Interviewer: The target is a TfoX N-terminal domain-containing protein from the Bacteroidota/Chlorobiota group: MNALNKYNEAGESIEGAVSSNFFGKPCFKYNGKAFLSFFQEQMVFKLTNPEIHKEAMSLTGTKLFDPSGKNRPMKQWVQIPSEYSEKLIYFAEKAKEL

The starting antibody Fv is: VH: QVQLLESGAELARPGASVKLSCKASGYTFRHDRIQWVRQRPGQGLEWIGAIYRRIGQKRYSQKFKGKATLTADTSSSTASMQLSSLASEDSAVYYCARRHGPIDYWGQGTSVTVSS VL: DIQMTQSPSSLSASLGGKVTITCKANQDLINRVAWYQHKPGKGPRLLIYYADNLMSGISSRFSGSGSGRDYSFSISNLEPEDAATYYCLQQLQYPWTFGGGTKLEIK

This is the structural model for those sequences.
């Protein structure tokens, strides 16, 4: 399953999530707030809980989301490599809960 | 084993209303979206609407706003669609479906015939 | 609302042959496209989801491809049971939209 399909699967598995757009990019929203997006073949998660954020940042290849590419990362948004399969669904659930 | 069992065929007069039901078994009804689709004789498939059963959120095709009303009863594992102000063009087979990623379960279809 | 233009509307093909059906959307669907087979008297049957994922238990003679706005569906080694109407369905956002359908006849 390719990265885009993994994104679709993860977002659609979240009860109450609604597919939408976030600055021209695909996203999922919960209660009107974006919590999951897709950028450069990777999923991007809004993780406001410090423990979950630290857990995500501990994964090799994970980085803060910097959509401009000008070293201006969005501190609460974590971009995780698509290879982490089952963890992607886990972080989508955690992002939704926050 | 997952099953969606639809209510039986309906014969109605113009102007009447009918209520179609879709009962789920073989899984928890929680966290489900139920889709409603129809096919008129000689026509293609038309999406009518969806209900997010746990939270009651509903979506309708523009064509069916005011025609179809979706409800759900989690305690009986039943989703329902009421069709109001029936006319001959509402004669069709109506399906309910649970559709999500690799999940695809359809009812057997309910025939609705509106005769003058 | 998202428009789905499915082509062709009908198709006639020989046993053992191959057919390809296309759907074009008026916006990027990000692979949220399904392909259905529908026969009279039966409920629709899902063949392909997320543009190219074959459903469990469905023959590998069926395949899907495409991205963005342009999606294709193919049946190889046609068998008599493949006579049906086929539909694409966009599942990017509500309201969901079926393509107009393609009636496949096997001659």
């Amino acid at each position: 399953m390719n990265a885009l399909n993994k994104y679709n699967e993860a977002g659609e598995s979240i009860e109450g999530a609604v597919s939408s757009n976030f600055f021209g990019k695909p996203c999922f929203k919960y209660n009107g707030k974006a919590f999951l997006s897709f950028f450069q073949e990777q999923m991007v998660f809004k993780l406001t809980n410090p423990e979950i954020h630290k857990e995500a940042m501990s994964l090799t290849g994970t980085k803060l989301f910097d959509p401009s590419g000008k070293n201006r990362p969005m501190k609460q948004w974590v971009q995780i490599p698509s290879e982490y399969s089952e963890k992607l669904i886990y972080f989508a659930e955690k992002a939704k809960e926050l | 084993q997952v099953q969606l069992l639809e209510s039986g065929a309906e014969l109605a007069r113009p102007g009447a209303s009918v209520k179609l039901s879709c009962k789920a078994s073989g899984y928890t009804f929680r966290h489900d979206r139920i889709q409603w689709v129809r096919q008129r004789p000689g026509q293609g498939l038309e999406w009518i609407g969806a209900i997010y059963r746990r939270i009651g959120q509903k979506r309708y095709s523009q064509k069916f706003k005011g025609k179809a009303t979706l409800t759900a009863d989690t305690s009986s594992s039943t989703a329902s669609m009421q069709l109001s102000s029936l006319a001959s063009e509402d004669s069709a087979v109506y399906y309910c479906a649970r559709r999500h990623g690799p999940i695809d379960y359809w009812g057997q279809g309910t025939s609705v015939t509106v005769s003058s | 609302d998202i428009q789905m233009t499915q082509s062709p509307s009908s198709l006639s093909a020989s046993l053992g042959g191959k057919v390809t059906i296309t759907c074009k959307a008026n916006q990027d669907l990000i692979n949220r496209v399904a392909w259905y087979q529908h026969k009279p008297g039966k409920g629709p049957r899902l063949l392909i989801y997320y543009a190219d994922n074959l459903m469990s238990g469905i023959s590998s003679r069926f395949s899907g491809s495409g991205s963005g706005r342009d999606y294709s569906f193919s049946i190889s080694n046609l068998e008599p049971e493949d006579a049906a109407t086929y539909y694409c369905l966009q599942q990017l956002q509500y309201p969901w939209t079926f393509g107009g359908g393609t009636k496949l006849e096997i001659k």

How does it sit?

Designer: Numbering runs sequentially along each chain, and residues not marked heavy or light are the target's. Light I30, N31, Y50 and D52 line the helix spanning target L4 to E12, while light R32 and L92 reach strand residue S19. The heavy chain meets loop residues E15 and G16. All structures and binding effects here come from computation, not measurement.

Interviewer: The first candidate pairs heavy R54Y with light Y50R. The original arginine salt-bridges E15, and the tyrosine contacts N5, N8, E9 and E12. Rate it as positive, negative or null for affinity.

Designer: Strongly negative, the prediction says. No reliable pose emerges, and neither edit can be singled out.

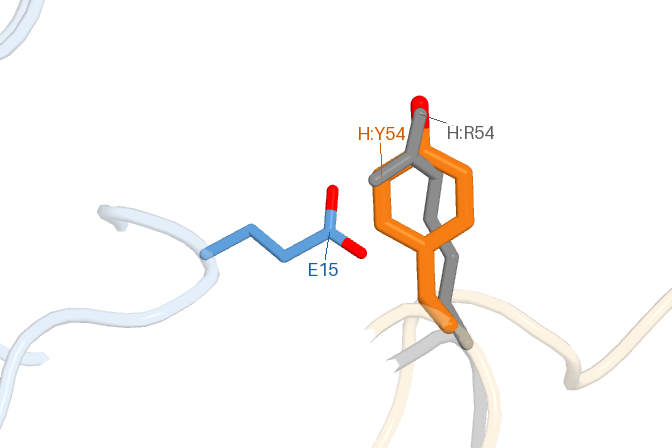
Heavy R54Y overlaid on the earlier pose near E15, with the old side chain gray, the new orange and the target blue. In every panel, a dashed line is a polar contact in that particular model; the discussion ignores those that don't recur across predictions.

Interviewer: Heavy Y52F changes a residue hydrogen-bonded to G16's backbone, and light Y50I replaces the tyrosine on the helix. Improvement or regression?

Designer: A large predicted regression, with no dependable pose. Losing either the heavy chain's hydroxyl or the light chain's ring could matter.

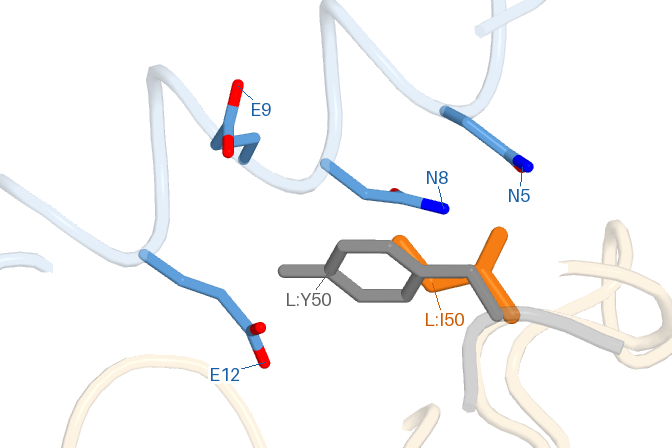
Light Y50I overlaid on the earlier pose near N5, N8, E9 and E12.

Interviewer: Heavy R99 has no stable contact, and heavy G101 grazes E12. I only have budget for better binders. Does heavy R99K with G101R qualify?

Designer: It qualifies; predicted binding rises greatly. Heavy K99 makes no lasting contact, while heavy R101 rests against S13. Extra positive charge plausibly suits this acidic patch, though the edits aren't separated. This becomes the parent sequence, on which edits now build.

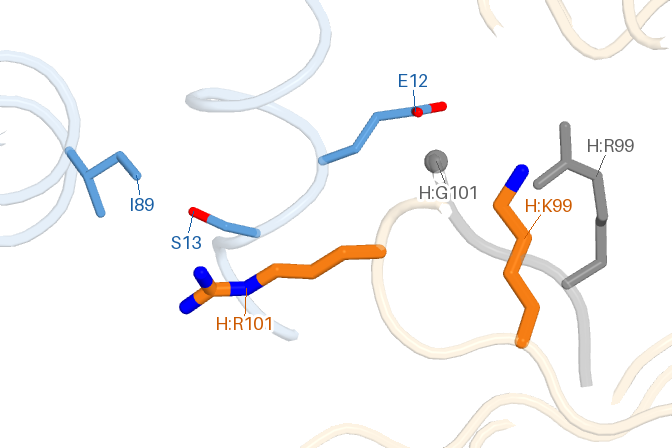
Heavy R99K and G101R near target E12 and S13.

Interviewer: Light Y49, in the framework, brushes M1, and light Y50 lies along the helix. What would you anticipate from light Y49R with Y50V?

Designer: A steep decline in modelled binding. The pose changes and neither new residue holds the target, perhaps because an anchor is gone.

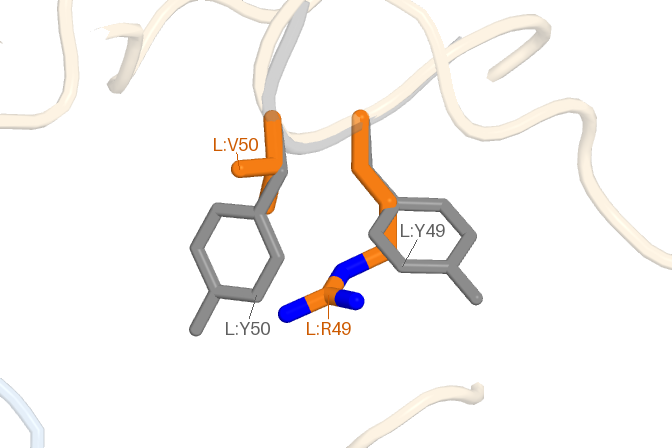
Light Y49R and Y50V, with the old binder overlaid on the new pose.

Interviewer: Heavy R54N and light Y50K replace the E15 salt-bridge partner and that same tyrosine. Is binding stronger than the parent sequence's?

Designer: No, it is predicted to weaken sharply. The antibody sits differently, with both new residues disengaged. Nearby glutamates apparently aren't enough to hold the lysine.

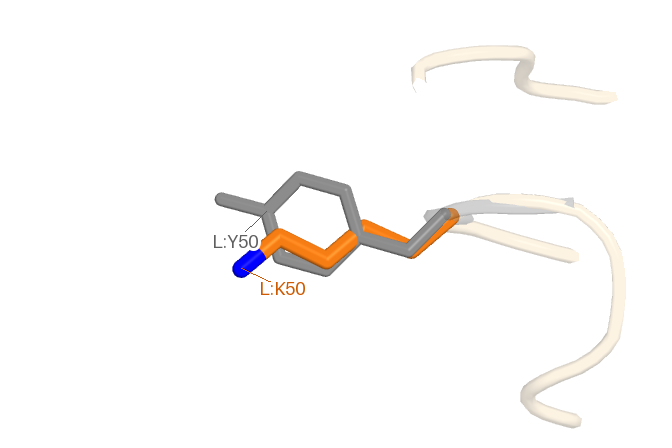
Light Y50K, with the old binder overlaid on the new pose.

Interviewer: Light R32 hydrogen-bonds to N8 and S19 and leans on F28. How do you rate light R32L?

Designer: Very negative, by prediction, with no trustworthy pose. Leucine's side chain cannot form those bonds, which probably help span helix and strand.

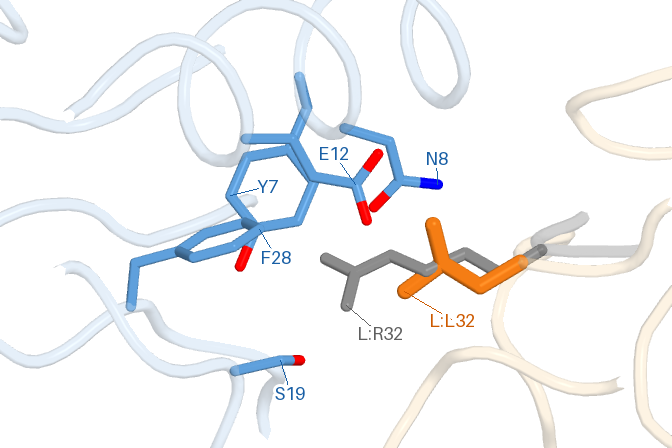
Light R32L near N8, E12, S19 and F28.

Interviewer: Heavy R59F changes a residue without steady contacts, and light Y50E replaces the helix-bound ring. Is that a gain or a regression?

Designer: A severe computed regression. In a different pose, heavy F59 meets target K54, M57 and S58, and light E50 has no stable partner. Repulsion from E9 and E12 may contribute.

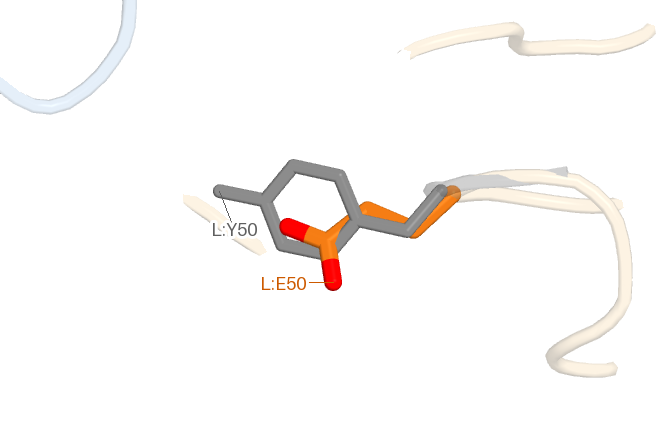
Light Y50E, with the old binder overlaid on the new pose.

Interviewer: Light Y94 has no persistent target contact. Does light Y94E earn a place in my budget?

Designer: It does; predicted binding goes up, and the edit joins the parent sequence. The glutamate stays off the target too, although heavy R101 now reaches E9. The contacts offer no direct explanation.

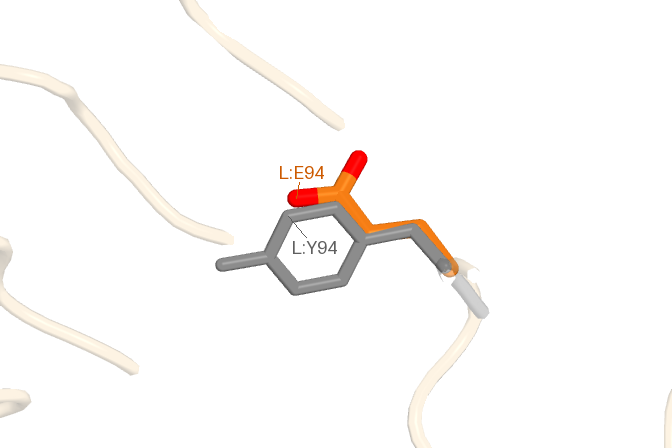
A close-up of light Y94E.

Interviewer: Light N31 touches L4 and N5, while light R32 now salt-bridges E12 besides contacting N8, S19 and F28. What do you expect from light N31H with R32Q?

Designer: A large predicted decline. Histidine keeps its position's contacts. Glutamine bonds to N8 and E12 but loses S19, F28 and the salt bridge, and light I30 leaves L4. I suspect the glutamine, but it isn't isolated.

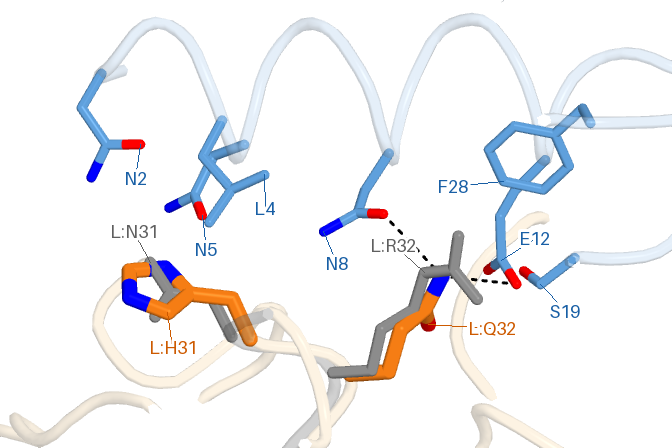
Light N31H and R32Q near target L4, N5, N8, E12, S19 and F28.

Interviewer: Heavy I55 skims E15, and heavy K99 now salt-bridges E12. Does heavy I55V with K99T strengthen binding?

Designer: No, modelled binding weakens. Valine still skims E15, but threonine loses the bridge, and light R32 stops packing against E12. The missing charge seems the likelier cause.

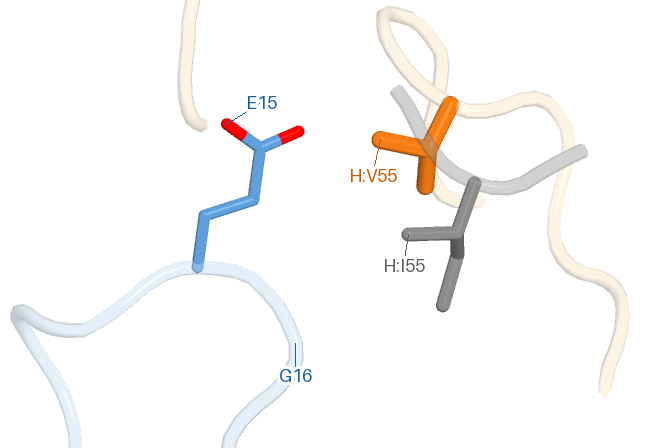
Heavy I55V near E15 and G16.

Interviewer: Heavy R30 has no regular partner on the target. Is heavy R30L positive, negative or null?

Designer: Null, most likely, for predicted affinity. Leucine finds no partner either, presumably lying outside the interface. The parent sequence stays.

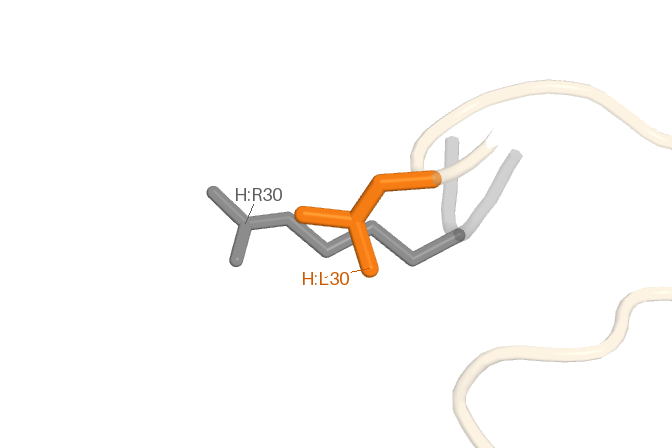
A close-up of heavy R30L.

Interviewer: Light R32V replaces the arginine touching N8, E12, S19 and F28. Improvement or regression?

Designer: A predicted regression, though milder than with leucine. Valine keeps only packing against N8, while heavy Y52 gains E15. It probably lacks the reach and polarity this site favors.

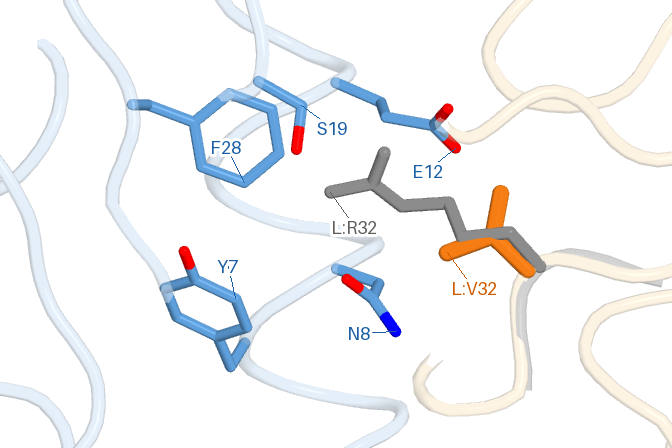
Light R32V near N8, E12, S19 and F28.

Interviewer: Light I30L with R32L replaces that arginine and an isoleucine that touches L4 and bonds to N8 through its backbone. Does this candidate qualify?

Designer: It doesn't; computed binding drops sharply. Light L30 trades L4 for P26, and light L32 touches only N8. New contacts from heavy R33 and I55 apparently cannot compensate.

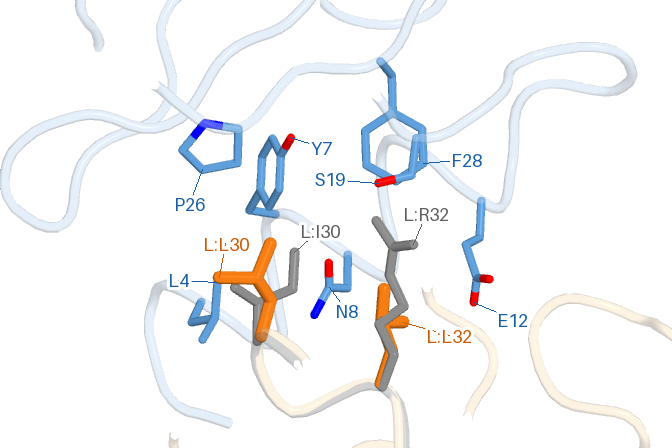
Light I30L and R32L near target L4, N8, E12, S19, P26 and F28.

Interviewer: Light D52 hydrogen-bonds to N5, and light Y50 spans N5 to E12. What would light Y50I with D52S do?

Designer: Predicted binding falls a long way. Both positions keep their bonds to N5, but isoleucine misses E12. Light N53 gains a bond to E9, while heavy R101 loses its E9 packing and light R32 its S19 bond, suggesting the disturbance spreads.

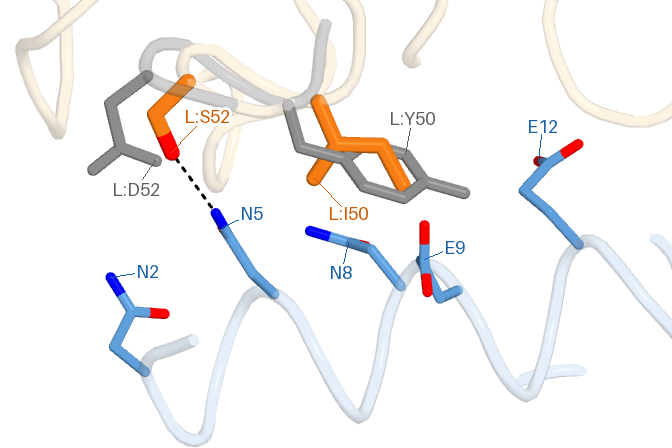
Light Y50I and D52S near target N5, N8, E9 and E12.

Interviewer: Does light Y50I alone, at that same helix contact, give stronger binding than the parent sequence?

Designer: No, much weaker in the model, so this edit suffices for a large loss. Isoleucine still meets N5, N8 and E9, but loses E12 and the backbone bond to N5. A broad ring probably fits this helix face better than a branched side chain.

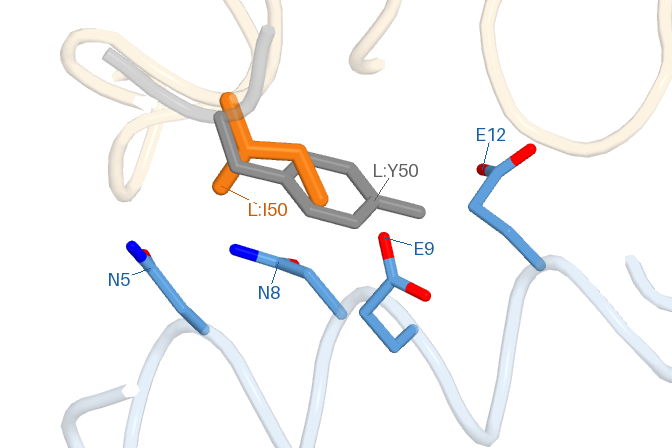
Light Y50I near N5, N8, E9 and E12.

Interviewer: Rate light I30L with D52S, where the original residues contact L4, N8 and N5.

Designer: About null, as computed, so the parent sequence stands. Leucine keeps the N8 bond but loses L4, and serine only grazes N5. Heavy R54 loses its salt bridge, while heavy R33 gains E12, S13 and E15, possibly balancing the losses.

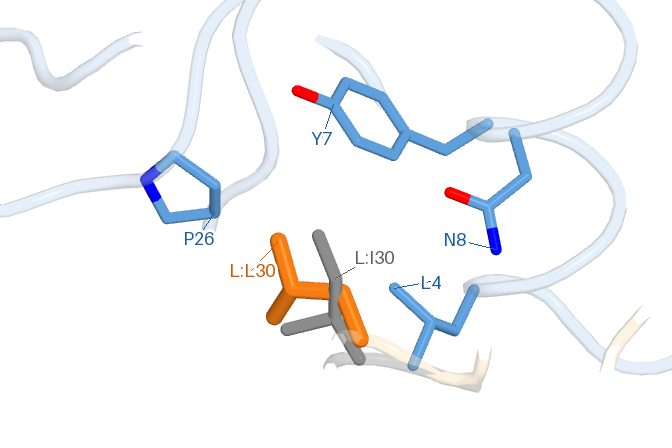
Light I30L near L4, N8 and P26.

Interviewer: Light I30 contacts L4 and N8, and light L92 now just brushes S19. Is light I30F with L92H an improvement or a regression?

Designer: A predicted improvement, and both edits are kept. Phenylalanine covers L4 and P26 and retains the N8 bond. Histidine hydrogen-bonds to S19 and N21 and nestles against S20 and P26. Heavy I55, heavy Q57 and light R32 add contacts, though light Y50 loses its E12 bond. Fuller coverage of the strands may explain the gain, but neither edit can take sole credit.

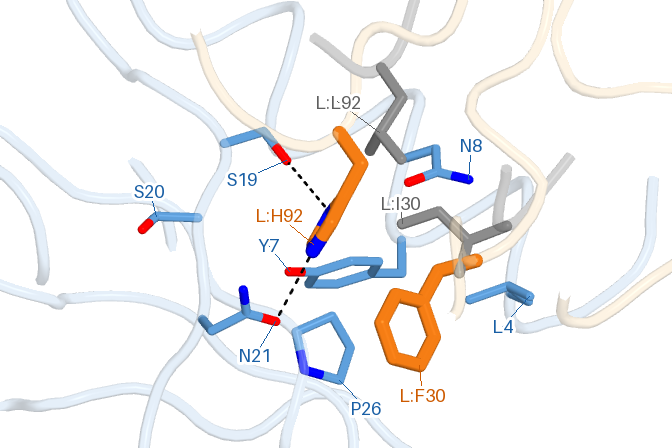
Light I30F and L92H near target L4, N8, S19, S20, N21 and P26.

Interviewer: Which design is best overall?

Designer: That one, carrying heavy R99K and G101R with light I30F, L92H and Y94E. It is predicted to bind far better than the start, with a confidently modelled interface: VH: QVQLLESGAELARPGASVKLSCKASGYTFRHDRIQWVRQRPGQGLEWIGAIYRRIGQKRYSQKFKGKATLTADTSSSTASMQLSSLASEDSAVYYCARKHRPIDYWGQGTSVTVSS VL: DIQMTQSPSSLSASLGGKVTITCKANQDLFNRVAWYQHKPGKGPRLLIYYADNLMSGISSRFSGSGSGRDYSFSISNLEPEDAATYYCLQQHQEPWTFGGGTKLEIK

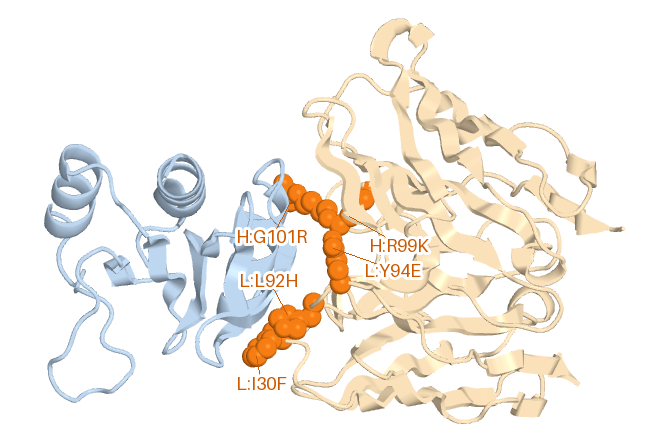
The final complex, with the target pale blue, the binder pale orange and side chains changed from the start as orange spheres.

Interviewer: What does this target want from a binder?

Designer: The predictions favor tyrosine at light 50 along the helix and arginine at light 32 linking N8 and E12 to S19 and F28. Single edits support both. The tyrosine's bond to E12 looks dispensable, so its shape may matter more.

With less certainty, since the edits come in pairs, they favor positive side chains at heavy 54, 99 and 101 facing E15, E12 and E9, an aromatic ring at light 30 over L4 and P26, and a hydrogen-bonding histidine at light 92. Glutamate at light 94 helps for unclear reasons.

Avoid aliphatic or charged replacements for light Y50, shorter neutral ones for light R32, and removing the charge at heavy 99. Every candidate with such an edit is predicted to bind worse.